# Fitting a nanobody to a charged helical surface

The site on the bacterial bacteriocin resistance YdeI/OmpD-like protein mixes lysines and glutamates with small hydrophobic patches. A binder has to cover the nonpolar surface while leaving each charge either a partner or access to water.

Target sequence: METNTSIPEDLQKLFDQKETAYKNFQSFSASSKRIILEWILKAKKTETREKRIVHTVELAERNIKANH

Starting nanobody: EVQLLESGGGEVQPGGSLRLSCAASGFTFSNYYMSWYRQAPGKQREWVSTISVGGYTLYAESVKGRFTISRDNAKNTLYLQMSSLRAEDTAVYYCATHDASGGSFDEDDIDYWGQGTLVTVKP

Predicted starting complex, target first:
């Protein structure tokens, strides 16, 4: 098992469109994925959450961990 | 020295269109997320739209389907095409930057702001 934290629906929708980003994200360690997913969850405003989701996917495309 | 200079504001009738521009200098434009914010009289500044480094676009619900954000990295220019304008769109519109290298995207952590351009939609 690569993660204990589920990918929220809005992030998954973008990963569905970005196969390389999804594959790279799933290859991150469980702790790294949890750090990123918790960071997205902690966003207080919708705009911040959406920006964090886009950033996560764009960095994952390049095999880079967001919020690290 | 970073500069963000908005232009294209003015008066328009309801249902009309305007295109805002933001000329950027003093930083590597292509490495930054760019945003539009607006502030109506007596209200707090609110987010309007963001375009990512890779060109992904985000919009506030109130402007979805009416506004289009774009960027021209060769010209260091950010755009906002506004259509179907309504009285509630009346505000000063601000260009803003986010440093994509850092990884934190709190709206309170805007690196630079422009001076603003006034858009007035007549009642």
């Amino acid at each position: 098992m690569e993660t204990n934290t589920s990918i929220p629906e809005d992030l998954q929708k973008l990963f569905d469109q970005k196969e390389t980003a999804y594959k790279n994200f799933q290859s991150f360690s469980a702790s790294s994925k949890r750090i990123i997913l918790e960071w997205i969850l902690k966003a207080k405003k919708t705009e911040t959450r959406e920006k964090r989701i886009v950033h996560t996917v764009e960095l994952a495309e390049r095999n880079i961990k967001a919020n690290h | 020295e970073v500069q963000l200079l908005e232009s294209g504001g003015g008066e328009v009738q309801p249902g009309g269109s305007l295109r805002l521009s933001c000329a950027a200098s003093g930083f590597t434009f292509s490495n930054y997320y760019m945003s539009w914010y607006r502030q109506a009289p007596g209200k707090q500044r609110e987010w309007v739209s963001t375009i990512s480094v890779g060109g992904y676009t985000l919009y506030a619900e109130s402007v979805k389907g009416r506004f289009t954000i774009s960027r021209d990295n060769a010209k260091n220019t950010l755009y906002l095409q506004m259509s179907s304008l309504r009285a509630e769109d009346t505000a000063v519109y601000y260009c803003a930057t986010h440093d994509a290298s850092g990884g934190s995207f709190d709206e309170d952590d805007i690196d630079y702001w422009g001076q603003g351009t006034l858009v007035t939609v007549k009642p």

All structures and outcomes here were computed rather than measured, and real binding may differ. Numbering is sequential along each chain, not by antibody convention.

At the start, the binder's Tyr33, Ser52 and Gly54 hydrogen-bonded to target Glu58. Its Tyr37, Trp47, Thr50 and Leu58 surrounded target Lys51, and its Phe105 lay against target Trp39, Lys51, Arg52 and His55.

## 1. Gly102 and Ser104

Serine in place of Gly102 and threonine in place of Ser104, both in CDR3, were predicted to be harmless. The new residues only grazed target His55 and Asn67, and binder Tyr37 lost its hydrogen bond to target Lys51. The starting design remained the baseline.

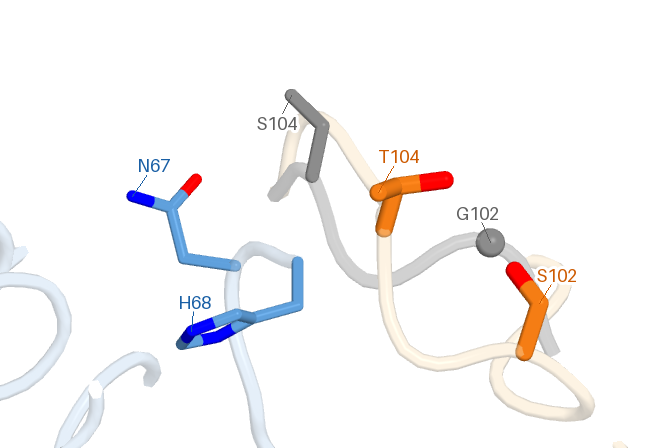
Ser102 and Thr104 (orange), with the old residues (gray) overlaid on the new pose, near target Asn67 and His68 (blue). In every panel, a dashed line is a polar contact in that particular model; the description keeps to bonds found in a majority of the models.

## 2. Tyr33

Leucine in place of Tyr33, in CDR1, was predicted to be harmful. Tyrosine had packed against target Val54 and His55 and hydrogen-bonded to His55 and Glu58. Leucine lacks both ring and hydroxyl, a plausible cause, though the variant could not be placed reliably.

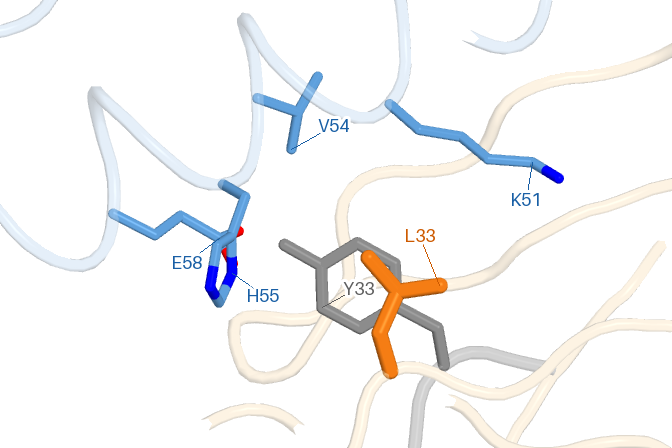
Leucine in place of Tyr33, with target Lys51, Val54, His55 and Glu58.

## 3. Tyr59

Arginine in place of Tyr59, in CDR2, had a neutral predicted effect. Tyrosine had only brushed target Glu50, and arginine found no lasting partner. A backbone hydrogen bond appeared between binder Gly103 and target Trp39, but the baseline stood.

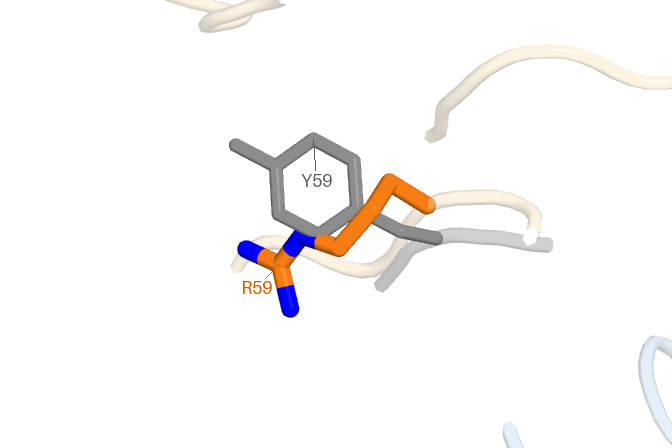
Arginine in place of Tyr59, with no target residue close enough to show.

## 4. Phe105 and Glu107

Histidine in place of Phe105, with threonine in place of Glu107, was predicted to destabilize the complex greatly. No dependable pose emerged. Phenylalanine had packed broadly while glutamate had merely skimmed target Lys45, so the more polar ring was a suspect, but neither mutation was isolated.

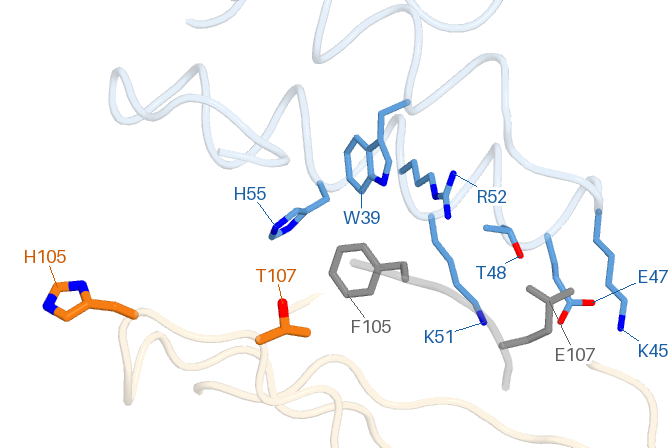
His105 and Thr107 overlaid on the earlier pose, near target Trp39, Lys45, Lys51 and His55.

## 5. Thr50

Aspartate in place of Thr50, in CDR2, had a strongly negative predicted effect. Threonine had rested against target Lys51, where a salt bridge might seem attractive. The variant's pose was uncertain, but burying a carboxylate may have cost more in lost hydration than the lysine could repay.

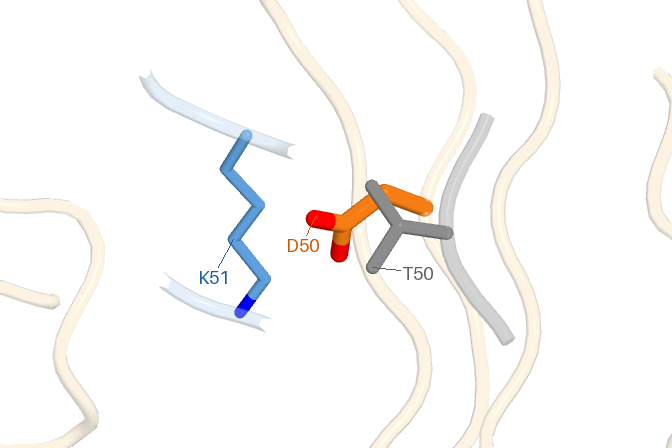
Aspartate in place of Thr50, beside target Lys51.

## 6. Asp106

Glycine in place of Asp106, in CDR3, was predicted to be helpful, and this variant became the baseline. Neither residue touched the target much, but the neighbours gained. Binder Phe105 formed a backbone hydrogen bond to target Arg52, and binder Glu107 packed against target Lys44 and bonded to its backbone, although binder Trp47 left target Lys51. Glycine's flexibility, or the removal of a charge, perhaps let the loop settle.

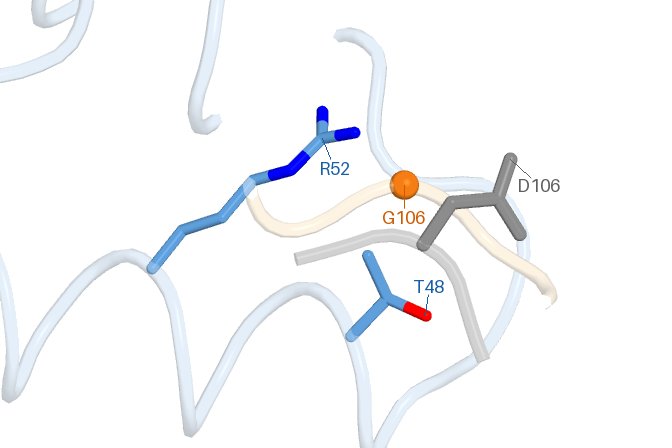
Glycine in place of Asp106, near target Thr48 and Arg52.

## 7. Phe105 and Gly106

Methionine in place of both Phe105 and Gly106 was predicted to destabilize the complex. Met105 kept the ring's contacts, and Met106 only grazed target Arg52. The cost may have come from losing glycine's flexibility, or from repulsion as binder Asp108 approached target Glu47.

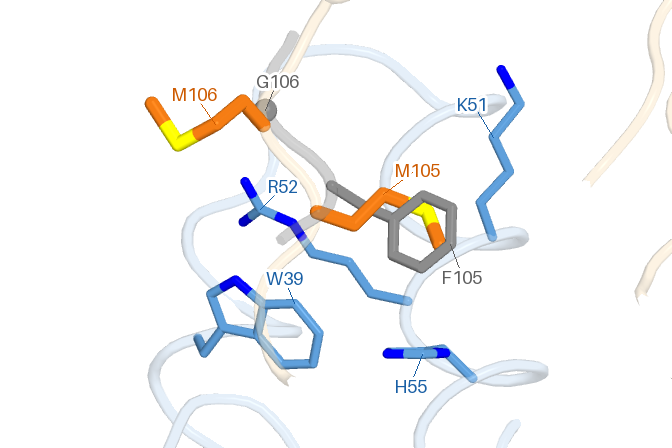
Methionines in place of Phe105 and Gly106, with target Trp39, Lys51, Arg52 and His55.

## 8. Gly54 and Phe105

With glutamate in place of Gly54 and tryptophan in place of Phe105, the predicted effect was negative. The glutamate kept the backbone bond to target Glu58 and added a salt bridge to target Arg62. The larger ring, however, lost target Trp39 and Arg52, and binder Asp108 again neared target Glu47, possibly outweighing that gain.

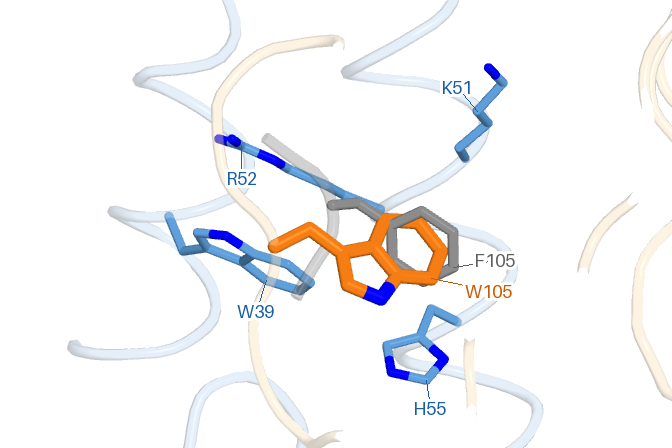
Tryptophan in place of Phe105, with target Trp39, Lys51, Arg52 and His55.

## 9. His98 and Asp99

Threonine in place of His98 and serine in place of Asp99 were predicted to stabilize the complex, and both joined the baseline. Neither original residue, early in CDR3, had held the target, and of the replacements only Thr98 brushed target Lys51. These contacts did not explain the gain.

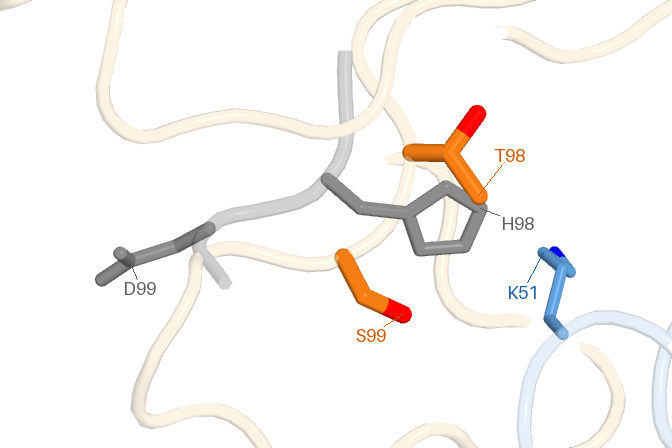
The new Thr98 and Ser99, near target Lys51.

## 10. Leu58 and Glu107

Isoleucine in place of Leu58, with alanine in place of Glu107, was predicted to be very harmful. Isoleucine lost contact with target Val54. In this baseline, Glu107 had hydrogen-bonded to target Thr48 and the backbone of target Lys44 and Lys45, whereas alanine merely packed against Lys45. Losing that polar anchor may have loosened CDR3.

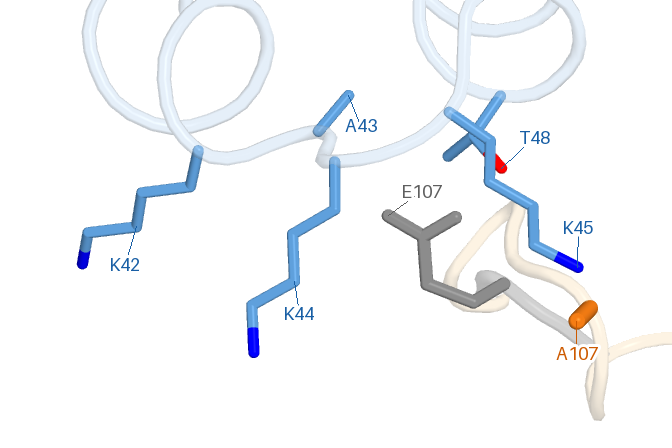
Alanine in place of Glu107, with target Lys44, Lys45 and Thr48.

## 11. Ser52

Threonine in place of Ser52, in CDR2, had a negative predicted effect. The hydrogen bond to target Glu58 survived, but the pose shifted: binder Tyr37 lost its bond to target Glu47, and binder Thr50 came off target Lys51. There was probably too little room for the added methyl group.

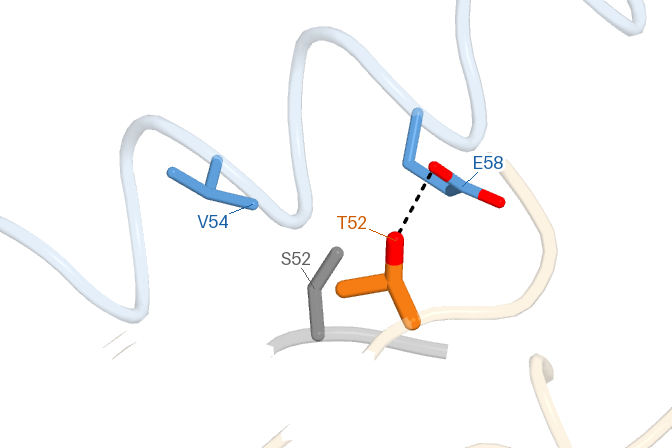
Threonine in place of Ser52, with target Val54 and Glu58.

## 12. Phe29 and Leu58

Isoleucine in place of both Phe29 and Leu58 was predicted to be harmless, and was not carried forward. Binder position 29 made no lasting contact either way, while Ile58 kept target Glu50 and Lys51 but again lost Val54. That tolerance pointed to Ala107 as the likelier problem in variant 10.

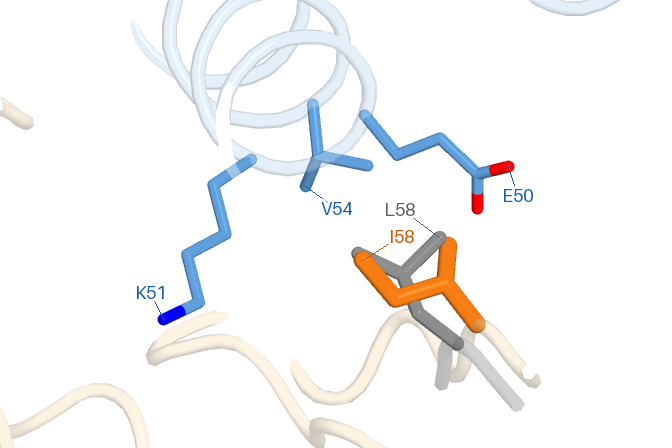
Isoleucine in place of Leu58, with target Glu50, Lys51 and Val54.

## 13. Ser52 and Leu58

Threonine in place of Ser52, with proline in place of Leu58, was predicted to destabilize the complex severely. Threonine still bonded to target Glu58, but proline lost target Glu50 and Lys51, retaining only Val54. Since threonine alone had cost less, proline probably added damage through its shorter reach or constrained backbone.

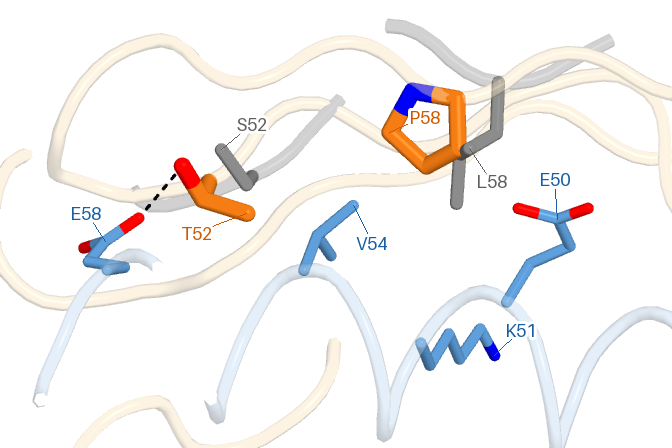
The new Thr52 and Pro58, with target Glu50, Lys51, Val54 and Glu58.

## 14. Tyr33 and Phe105

The predicted effect of glutamate in place of Tyr33 and alanine in place of Phe105 was strongly negative. Glu33 formed a salt bridge with target Lys51, and Ala105 a backbone bond to target Thr48. These apparently could not replace the packing of the rings, and binder Glu107 also lost its hold on target Lys44 and Lys45.

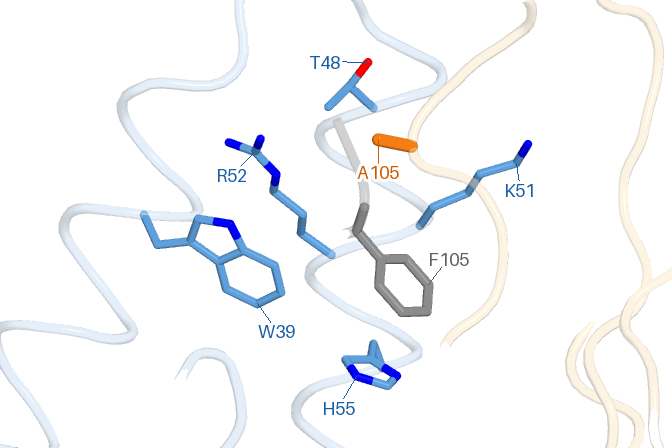
Alanine in place of Phe105, with target Trp39, Thr48, Lys51, Arg52 and His55.

## 15. Phe105 and Glu107

Leucine in place of Phe105 and alanine in place of Glu107 were together predicted to be very harmful. Leucine kept target Lys51 and His55 but lost Trp39 and Arg52. Alanine gave up the glutamate's hydrogen bonds, and binder Asp108 lost a salt bridge to target Lys45. Either mutation could have contributed.

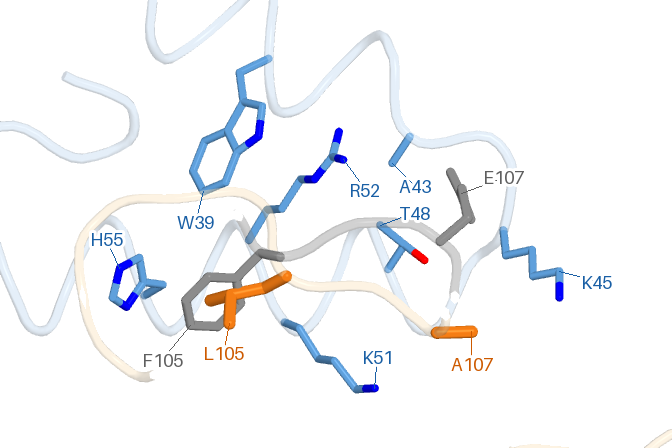
The new Leu105 and Ala107, with target Trp39, Lys45, Thr48, Lys51 and His55.

## 16. Val53 and Gly106

Glycine in place of Val53, with proline in place of Gly106, was predicted to be strongly destabilizing. Valine had only skimmed target Glu58, and Gly106 target Thr48 and Arg52. Proline may have restricted CDR3, but the paired mutation and an unreliable pose left the cause open.

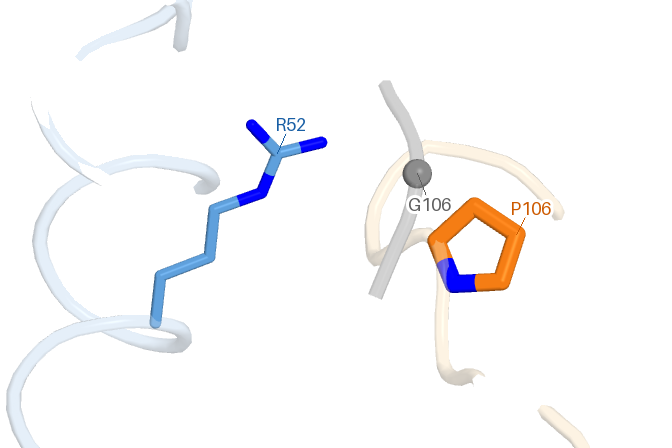
Proline in place of Gly106, overlaid on the earlier pose near target Arg52.

## 17. Gly102 and Gly103

Serine in place of Gly102 and threonine in place of Gly103 had a positive predicted effect and entered the baseline. Neither glycine had engaged the target steadily. Ser102 now hydrogen-bonded to the backbone of target Asn67 and His68, Thr103 brushed that histidine, and the backbone of binder Ser101 bonded to target His55, although bonds to target Lys45 were lost. Ser102 had brought no gain in variant 1, so any benefit from it probably depended on the surrounding loop.

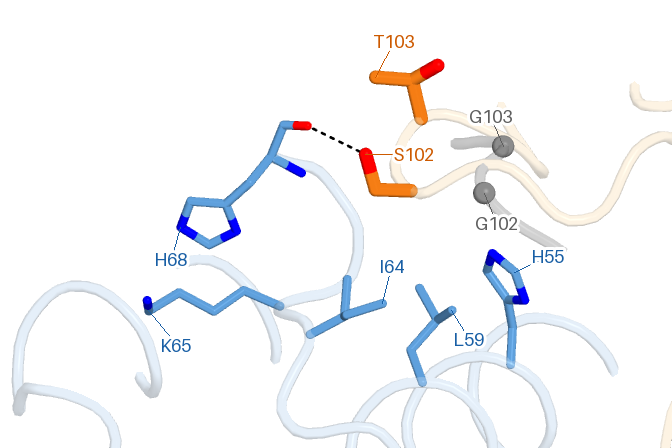
The new Ser102 and Thr103, with the old binder overlaid on the new pose, near target His55, Lys65 and His68.

## 18. Gly106

Methionine in place of Gly106 was predicted to be very harmful. It lost glycine's light contacts with target Thr48 and Arg52, and the hydrogen bonds from binder Tyr37, Ser101 and Ser102 to target Lys51, His55 and Asn67, respectively, disappeared. Such distant losses suggested that this position governed the loop's shape.

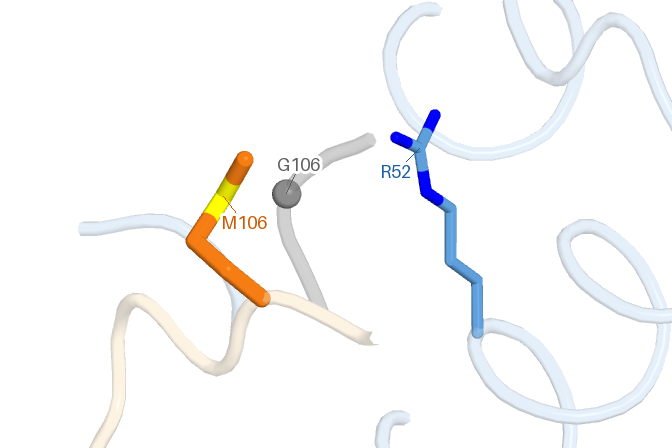
Methionine in place of Gly106, near target Arg52.

## 19. Phe105

Leucine in place of Phe105 was predicted to be harmless, leaving the baseline unchanged. It lost target Trp39 but packed against target Lys51, Arg52 and His55, keeping the backbone bond to Arg52. An aromatic ring seemed dispensable in this loop, which further implicated Ala107 in variant 15, albeit on a different baseline.

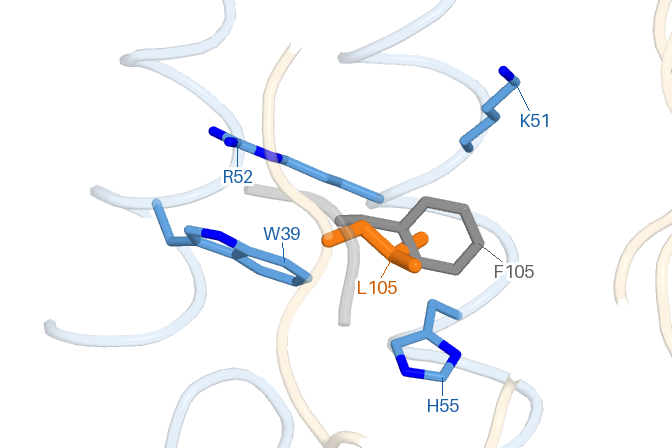
Leucine in place of Phe105, with target Trp39, Lys51, Arg52 and His55.

## What the predictions favored

The best design was variant 17, predicted to be far better than the start. It carried Thr98, Ser99, Ser102, Thr103 and Gly106, all in CDR3.

Final sequence: EVQLLESGGGEVQPGGSLRLSCAASGFTFSNYYMSWYRQAPGKQREWVSTISVGGYTLYAESVKGRFTISRDNAKNTLYLQMSSLRAEDTAVYYCATTSASSTSFGEDDIDYWGQGTLVTVKP

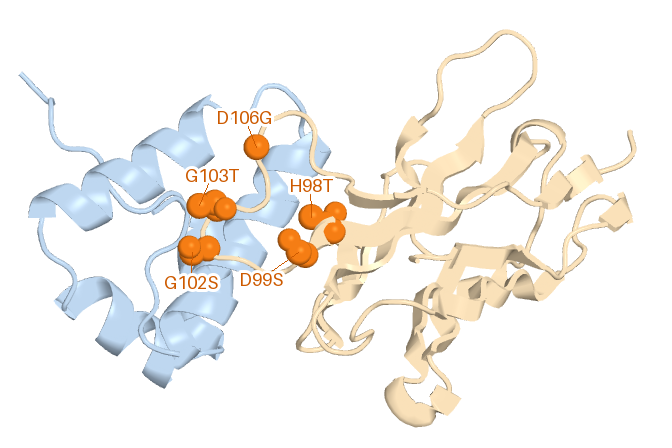
The final complex, with the target pale blue, the binder pale orange and the mutated side chains as orange spheres.

The predictions favored a binder built around target Lys51, His55 and Glu58. The lysine was flanked by the binder's uncharged Trp47, Thr50, Leu58 and Phe105, with Tyr37 and Asp109 as polar partners. The glutamate took hydrogen bonds from binder Tyr33, a small Ser52 and the Gly54 backbone, while the histidine met binder Tyr33, Ser101 and Phe105. Alongside, binder Tyr56 covered target Leu14 and Val54.

In CDR3, the predictions favored phenylalanine or leucine at 105, glycine at 106, glutamate at 107, and small polar residues at 98, 99, 102 and 103. They disfavored leucine at binder position 33, aspartate at 50, branching at 52 and bulk at 106, as well as variants containing proline at 58 or 106 or alanine at 107. New salt bridges did not rescue variants that gave up packing.